Biochemist: The target is an Hpt domain-containing protein from Shewanella indica.

Its sequence is: MREQLLHELLNANEADLISLKSALKDGDEDKTKSIAHKIKGAAKIISATSIVKHCEQLEQAETLEEASVYLVTLSNSLEHLAGDIRSYLSSKKKEQMDFAI

The starting minibinder is: SSEEELEERLLDFVLEVMYDLLRIYRANGGFVSEEEAERVREYAEGKIKELPPEIRDRAREELERILRSALESQ

Computed backbone of the complex, before any changes:
């Protein structure tokens, strides 16, 4: 249960970040802000306050240059969260293996 | 400790509620309807009855906060 949620969160965040970087690289401002808006909603549900704030900054960016700066900040926050999730899952998987042996 | 066990139980409850709402949010393409939120509330209230009494008020507070966040995520 907890592991399933965390795996799904990892996969969704990676997919969203890839899509966000691609949209910005293409100069597609509307798509970039649409993706940031969806990430923000998911972040609100899990109380990821830093991610919400960075998504809001990206949504309010007036130029592609500003959006690029805020994308870096958002990417760092998502990667930090991913790191914490992977560390937890690695610890949990190790415990299951020890218990099974 | 007993306090660690209570915090783990509360965390598991909170994550389950978040998980349910995230799945709905993504399945709908970025929103949770009031009807869907009410169904999650009903299921979660049943789970609260299974929690140690010491954390039931905290669990209910978290439930309402998470539901509010999900409904405001449109």

Structural biologist: All structures and effects on binding here are computed predictions, presumably reasonable but not measured.

Biochemist: Is the Y25K, S69D mutant predicted to lose affinity for the target?

Structural biologist: Yes, a great deal. Binder Tyr25, in helix 1, rests against target Gly41, Ala42 and Ile45, while binder Ser69, in helix 3, grazes target Lys44 and Ile45. The mutant cannot be placed reliably, so I can only infer that charges suit this largely nonpolar patch poorly.

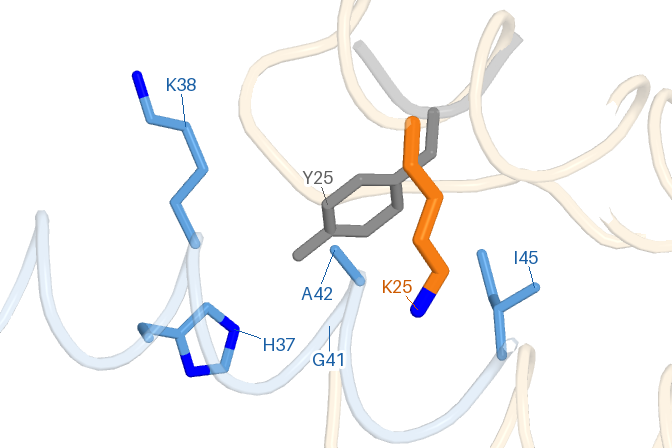
Y25K near target Gly41, Ala42 and Ile45, with the old side chain gray, the new one orange and target residues blue. These views use one predicted model apiece and draw its polar contacts as dashes; the text goes by what most predictions agree on, which may be fewer bonds.

Biochemist: Is predicted binding preserved, improved or reduced following L11Q and L22V?

Structural biologist: Improved, so this becomes the baseline. In binder helix 1, position 11 loses a faint contact with target Arg2, and the smaller Val22 keeps target Ile45 but leaves Ala42. Binder Tyr19 trades packing on target Glu8 for Leu6, Leu9 and Ile46, which may suit its ring better.

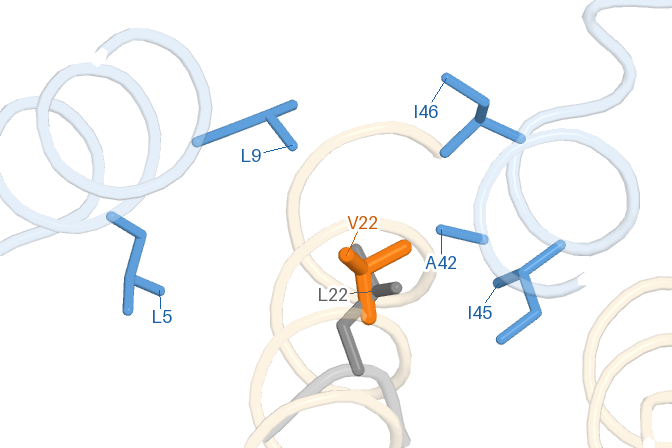
L22V beside target Leu5, Leu9, Ala42, Ile45 and Ile46.

Biochemist: Where does the M18W, Y25L mutant land relative to that baseline?

Structural biologist: Far below it in the predictions. Binder Met18 lies against target Ile46; tryptophan keeps that and adds packing and a backbone hydrogen bond at target Ile45. But binder Leu25 loses the tyrosine's contacts with target Lys38 and Ala42, and binder Tyr19 leaves its new hydrophobic partners, perhaps outweighing the gains.

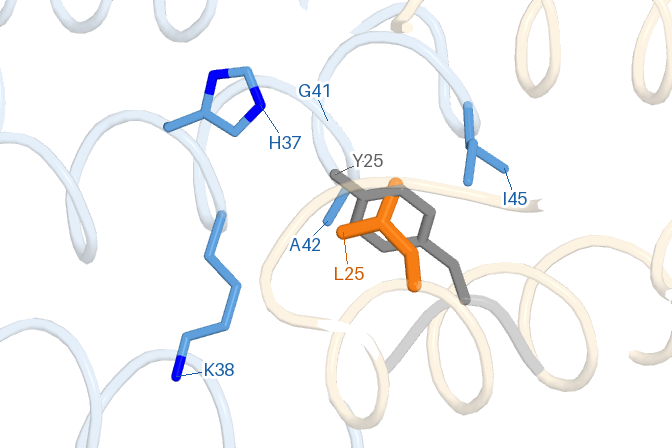
Y25L facing target Lys38, Gly41, Ala42 and Ile45.

Biochemist: Do D12N and Y25F cost predicted affinity?

Structural biologist: Yes, they do. Binder Asp12 sits against target Arg2, which the neutral asparagine hardly reaches. Binder Phe25 keeps the tyrosine's packing partners. Either the lost charge or the missing hydroxyl could be responsible.

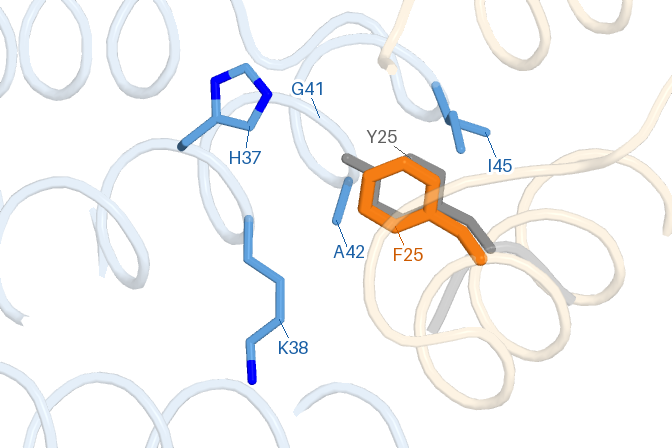
Y25F beside target Lys38, Gly41, Ala42 and Ile45.

Biochemist: What happens to binding with E45L and Q74N?

Structural biologist: It is predicted to weaken. Binder position 45, in helix 2, makes no lasting target contact either way, and the terminal Gln74 only brushes target His37, a touch that asparagine loses. The contacts don't really explain the drop.

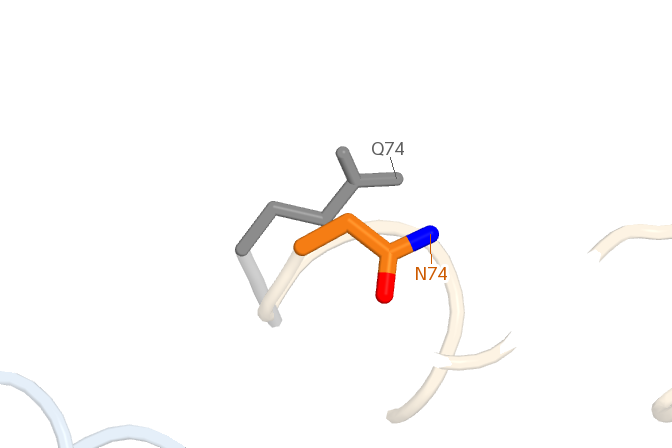
Q74N, with no target residue close enough to be drawn.

Biochemist: Where does the D12W, R26P mutant stand?

Structural biologist: Far below the baseline, with no dependable predicted complex. It removes binder Asp12 from beside target Arg2, and also binder Arg26, which contacts target Ala12 and forms a salt bridge with target Asp16. Proline may distort helix 1 as well.

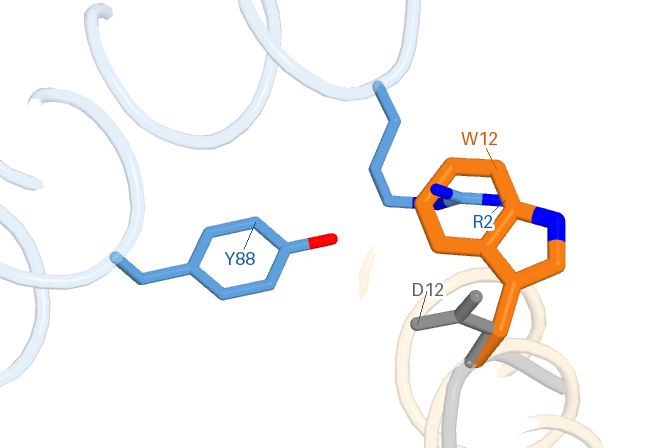
D12W laid onto the baseline's pose, near target Arg2 and Tyr88.

Biochemist: Is affinity expected to fall with R26Y and Q74E?

Structural biologist: Yes, it falls. Binder Tyr26 lies against target Ala12, Lys38 and Ala42 but cannot reproduce the arginine's salt bridge. Binder position 74 still just skims target His37. The added packing apparently doesn't offset the pair's other effects.

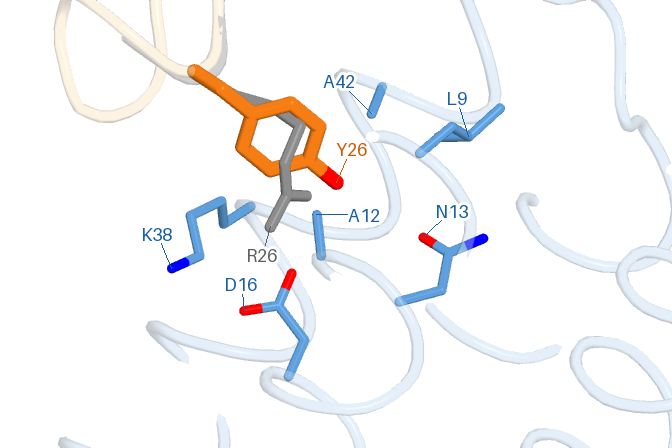
R26Y among target Ala12, Asp16, Lys38 and Ala42.

Biochemist: How does modelled binding respond to D12M and S69Y?

Structural biologist: It is greatly reduced. The binder loses its acidic side chain by target Arg2 and gains a bulky ring where its serine grazes target Lys44 and Ile45. Lost attraction or crowding is plausible, but there is no trustworthy pose to check.

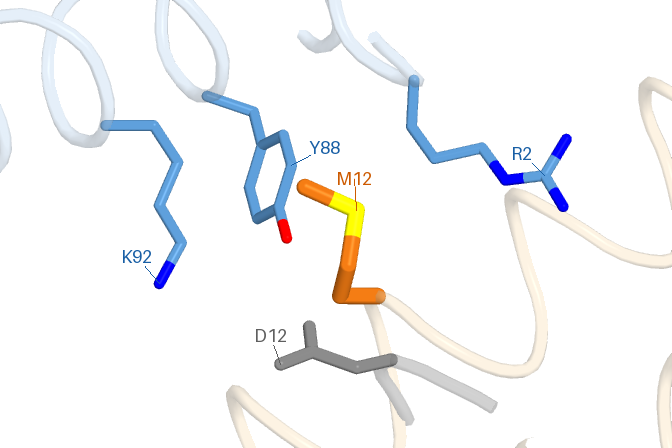
D12M with target Arg2, Tyr88 and Lys92.

Biochemist: Where do the predictions put D20M with Y25R?

Structural biologist: Far below the baseline. Binder Asp20 has only marginal contact with target Leu5, whereas binder Tyr25 covers the patch around target Gly41. As with lysine at 25, no convincing pose emerges, suggesting that a long, positive side chain is unwelcome there.

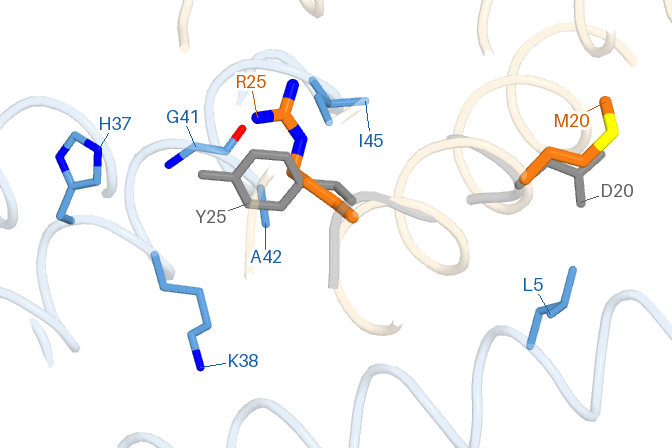
Y25R and D20M laid onto the baseline's pose, near target Leu5, Lys38, Gly41 and Ile45.

Biochemist: Does the M18R, A70V mutant lose affinity?

Structural biologist: Yes, it is predicted to. Binder Arg18 keeps target Ile46 and adds hydrogen bonds to target Ser47 and the Ile45 backbone. Binder Val70, like the alanine, contacts target Ile45. However, binder Arg65 loses its bond to target Ser47, and binder Ser73 lets go of target Gly41, so the new bonds may come at the expense of existing ones.

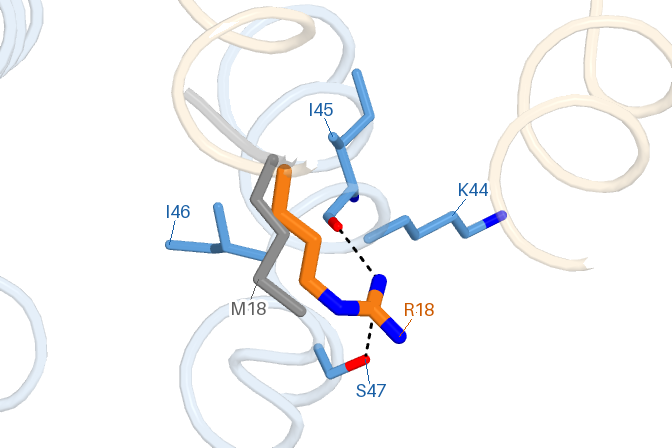
M18R beside target Ile45, Ile46 and Ser47.

Biochemist: Is computed binding preserved, improved or reduced following M18Q and Y25S?

Structural biologist: Greatly improved, and both join the baseline. Binder Gln18 moves from target Ile46 to Ile45, packing there and hydrogen-bonding to its backbone. Binder Ser25 only skims the patch the tyrosine covered. The pose shifts: binder Leu15 meets target Arg2, and binder Tyr19 exchanges target Leu6, Leu9 and Ile46 for Gln4 and a hydrogen bond to Glu8. Removing the ring may let the binder settle differently, though neither substitution can be credited alone.

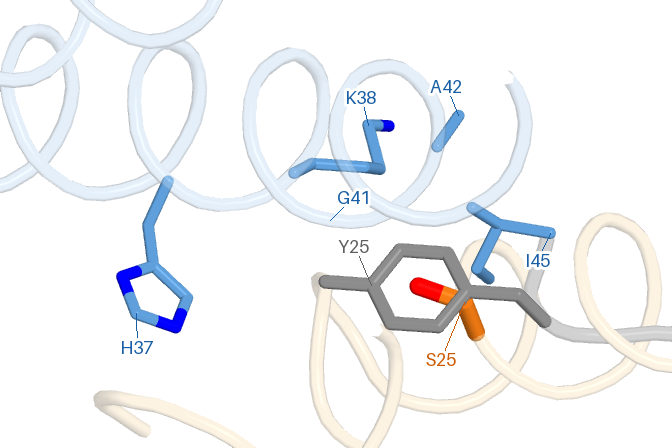
Y25S facing target Gly41, Ala42 and Ile45.

Biochemist: Where does the R26N, E72S mutant land against this baseline?

Structural biologist: Above it in the predictions, so both carry forward. Binder Arg26 pairs with target Asp16 but also lies near the positive target Lys38. Asparagine gives up the bridge, presumably relieves the repulsion, and hydrogen-bonds to target Glu8 in place of binder Tyr19. Binder loop position 72 keeps its backbone bond to target Lys44, and binder Glu16 gains contact with target Met1.

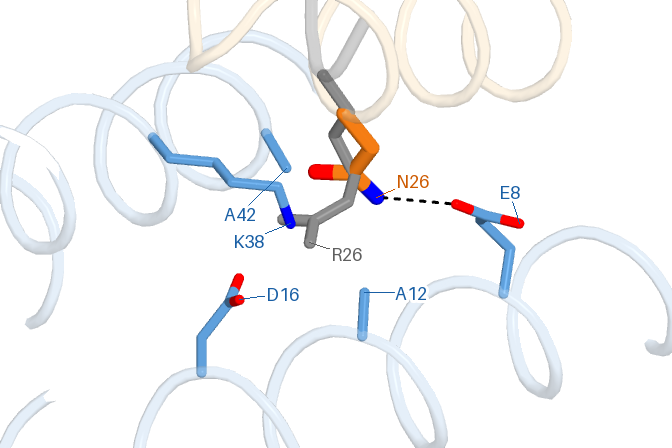
R26N among target Glu8, Ala12, Asp16 and Lys38.

Biochemist: Do Y19F and I66L lower the predicted affinity?

Structural biologist: Yes. Binder Tyr19 touches target Met1, Gln4 and Leu5, while phenylalanine retains only Leu5. Target Glu8 switches from binder Asn26 to a salt bridge with binder Arg23. Binder position 66 grazes target Ile45 either way, so I suspect the missing hydroxyl.

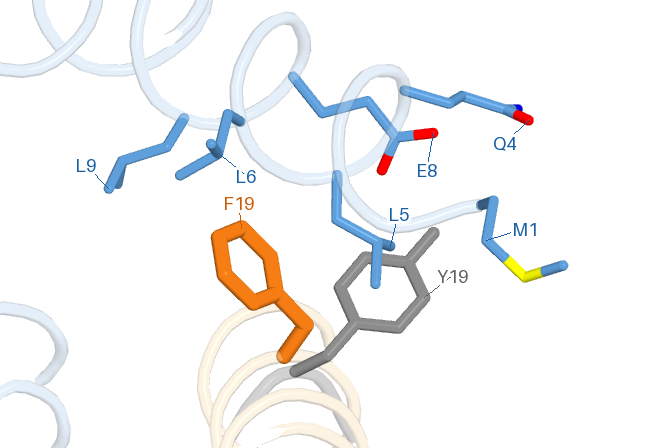
Y19F near target Met1, Gln4, Leu5 and Glu8.

Biochemist: What becomes of binding with L15V and G30K?

Structural biologist: It is predicted to drop sharply. Binder Val15 adds target Met1 and Leu5 to the leucine's contact with Arg2. Binder Gly30 skims target His37, Lys38 and Gly41, whereas lysine brushes only Lys38. The binder's loop may need glycine's flexibility, or its helix may tolerate valine poorly here.

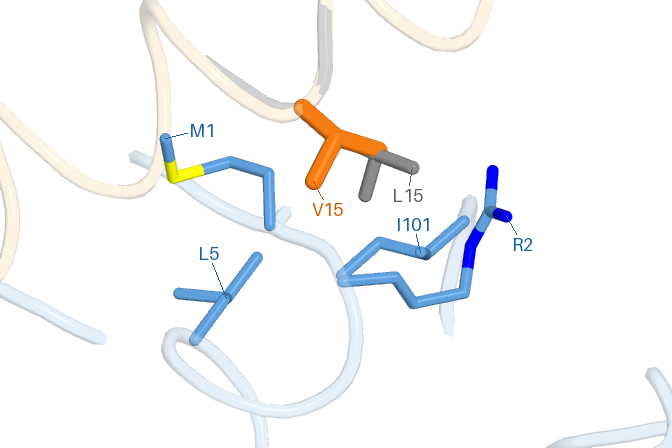
L15V beside target Met1, Arg2 and Leu5.

Biochemist: How does the L15H, G30Q mutant compare with the baseline?

Structural biologist: It is predicted to fall far below. Binder His15 hydrogen-bonds to target Arg2 and reaches target Leu5, while binder Gln30 has no stable target contact. Losing glycine could again be the cost, but Leu15 is replaced in both mutants too.

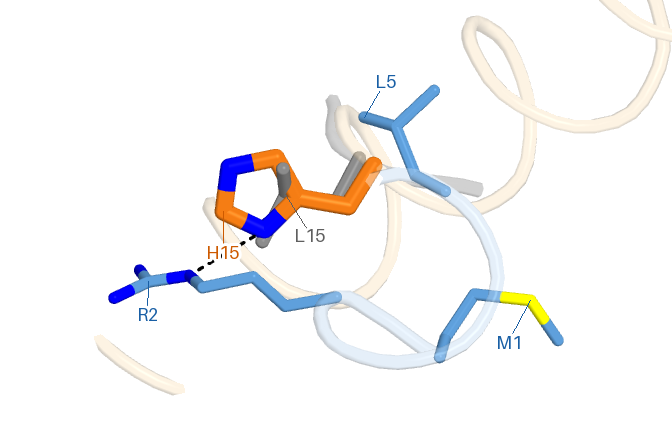
L15H with target Met1, Arg2 and Leu5.

Biochemist: Does the E16Y, G29Y mutant lose affinity?

Structural biologist: No, predicted affinity is roughly preserved, and the baseline stays. Binder Tyr16 contacts target Met1 as the glutamate does. Where binder Gly29 barely reaches the target, tyrosine lies against target Ser34, Ile35 and Lys38, with a backbone hydrogen bond to His37. Those extra contacts bring no evident net benefit.

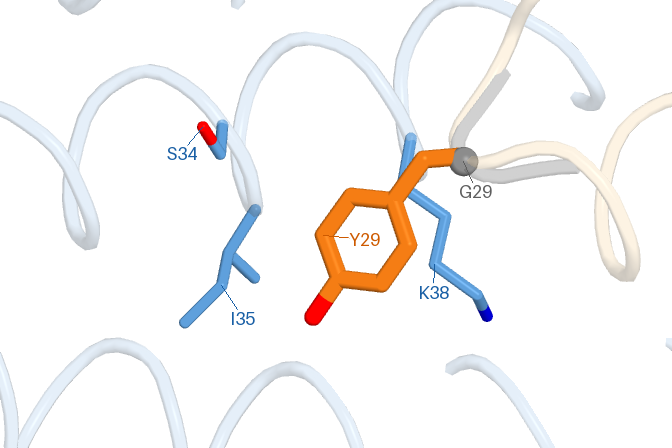
G29Y beside target Ser34, Ile35 and Lys38.

Biochemist: Is modelled binding preserved, improved or reduced following V22N and G30L?

Structural biologist: Greatly reduced, with no reliable pose. Binder Val22 now nestles among target Leu5, Ala42 and Ile45, probably a poor setting for a polar amide. The binder's loop also loses Gly30 again.

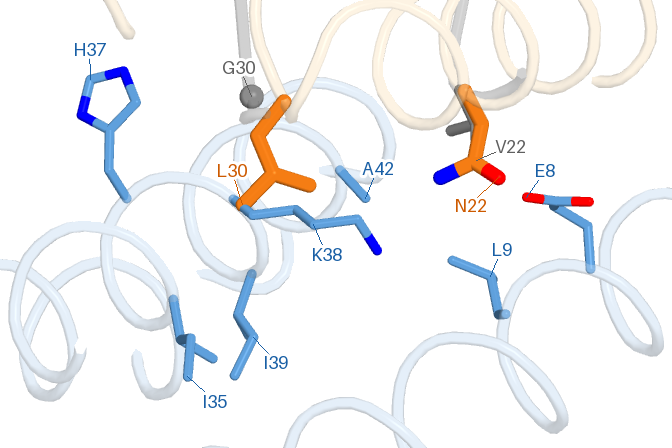
V22N and G30L laid onto the baseline's pose, near target Leu9, His37, Lys38 and Ala42.

Biochemist: Where does the S25Y, F31E mutant land?

Structural biologist: Far below the baseline in predicted binding. The restored binder Tyr25 covers its old patch and hydrogen-bonds to the backbone of target Lys38, but binder Glu31 loses the phenylalanine's contact with target His37. The pose shifts, undoing the packing of binder Leu15, Glu16 and Gln18 on target Arg2, Met1 and Ile45, respectively. The local gain may come at the expense of the wider fit.

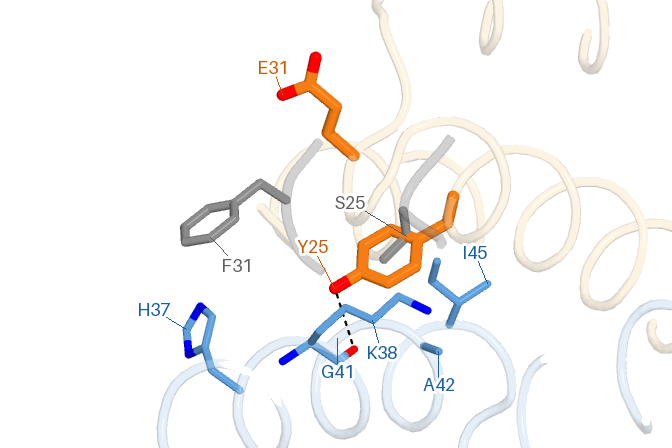
S25Y and F31E near target His37, Lys38, Gly41 and Ile45.

Biochemist: Which design is best overall?

Structural biologist: The one carrying L11Q, M18Q, L22V, Y25S, R26N and E72S. It is predicted to bind far better than the start, with a confidently modelled interface.

Its sequence is: SSEEELEERLQDFVLEVQYDLVRISNANGGFVSEEEAERVREYAEGKIKELPPEIRDRAREELERILRSALSSQ

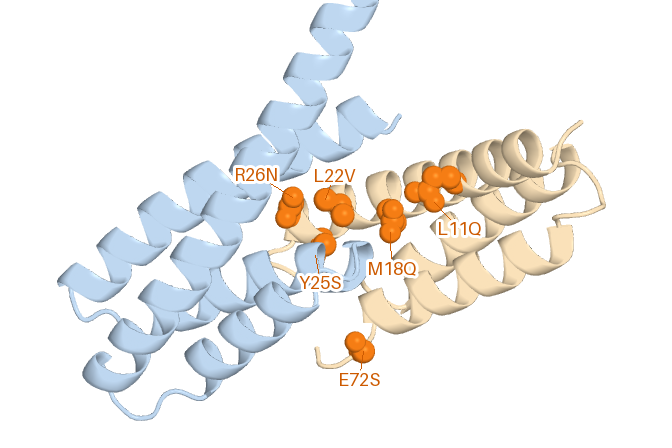
The final complex, with the target pale blue, the binder pale orange and side chains that differ from the start as orange spheres.

Biochemist: What does this target want from a binder?

Structural biologist: The substitutions come in pairs, so individual preferences are inferences. The predictions favor surrounding target Ile45 with the binder's nonpolar Leu21, Val22 and Ala70, plus Gln18 bonding to its backbone. Tryptophan and arginine at 18 make that bond in poorer mutants, so the bond alone is not enough.

Along the target's N-terminal stretch, they favor binder Leu15 against Arg2, binder Tyr19 across Met1, Gln4 and Leu5, and a neutral hydrogen-bond donor, binder Asn26, for Glu8. Binder position 25 seems best small, while 16 and 29 appear tolerant. At the edges, binder Phe31 packs against target His37, binder Arg65 bonds to target Ser47, and the backbone of binder Ser72 bonds to target Lys44.

They disfavor positive charge at binder position 25, a polar residue at 22, proline at 26, an acid at 31, and replacing Gly30 or Leu15. They also give little reason to add contacts that displace existing ones merely to fit a larger side chain.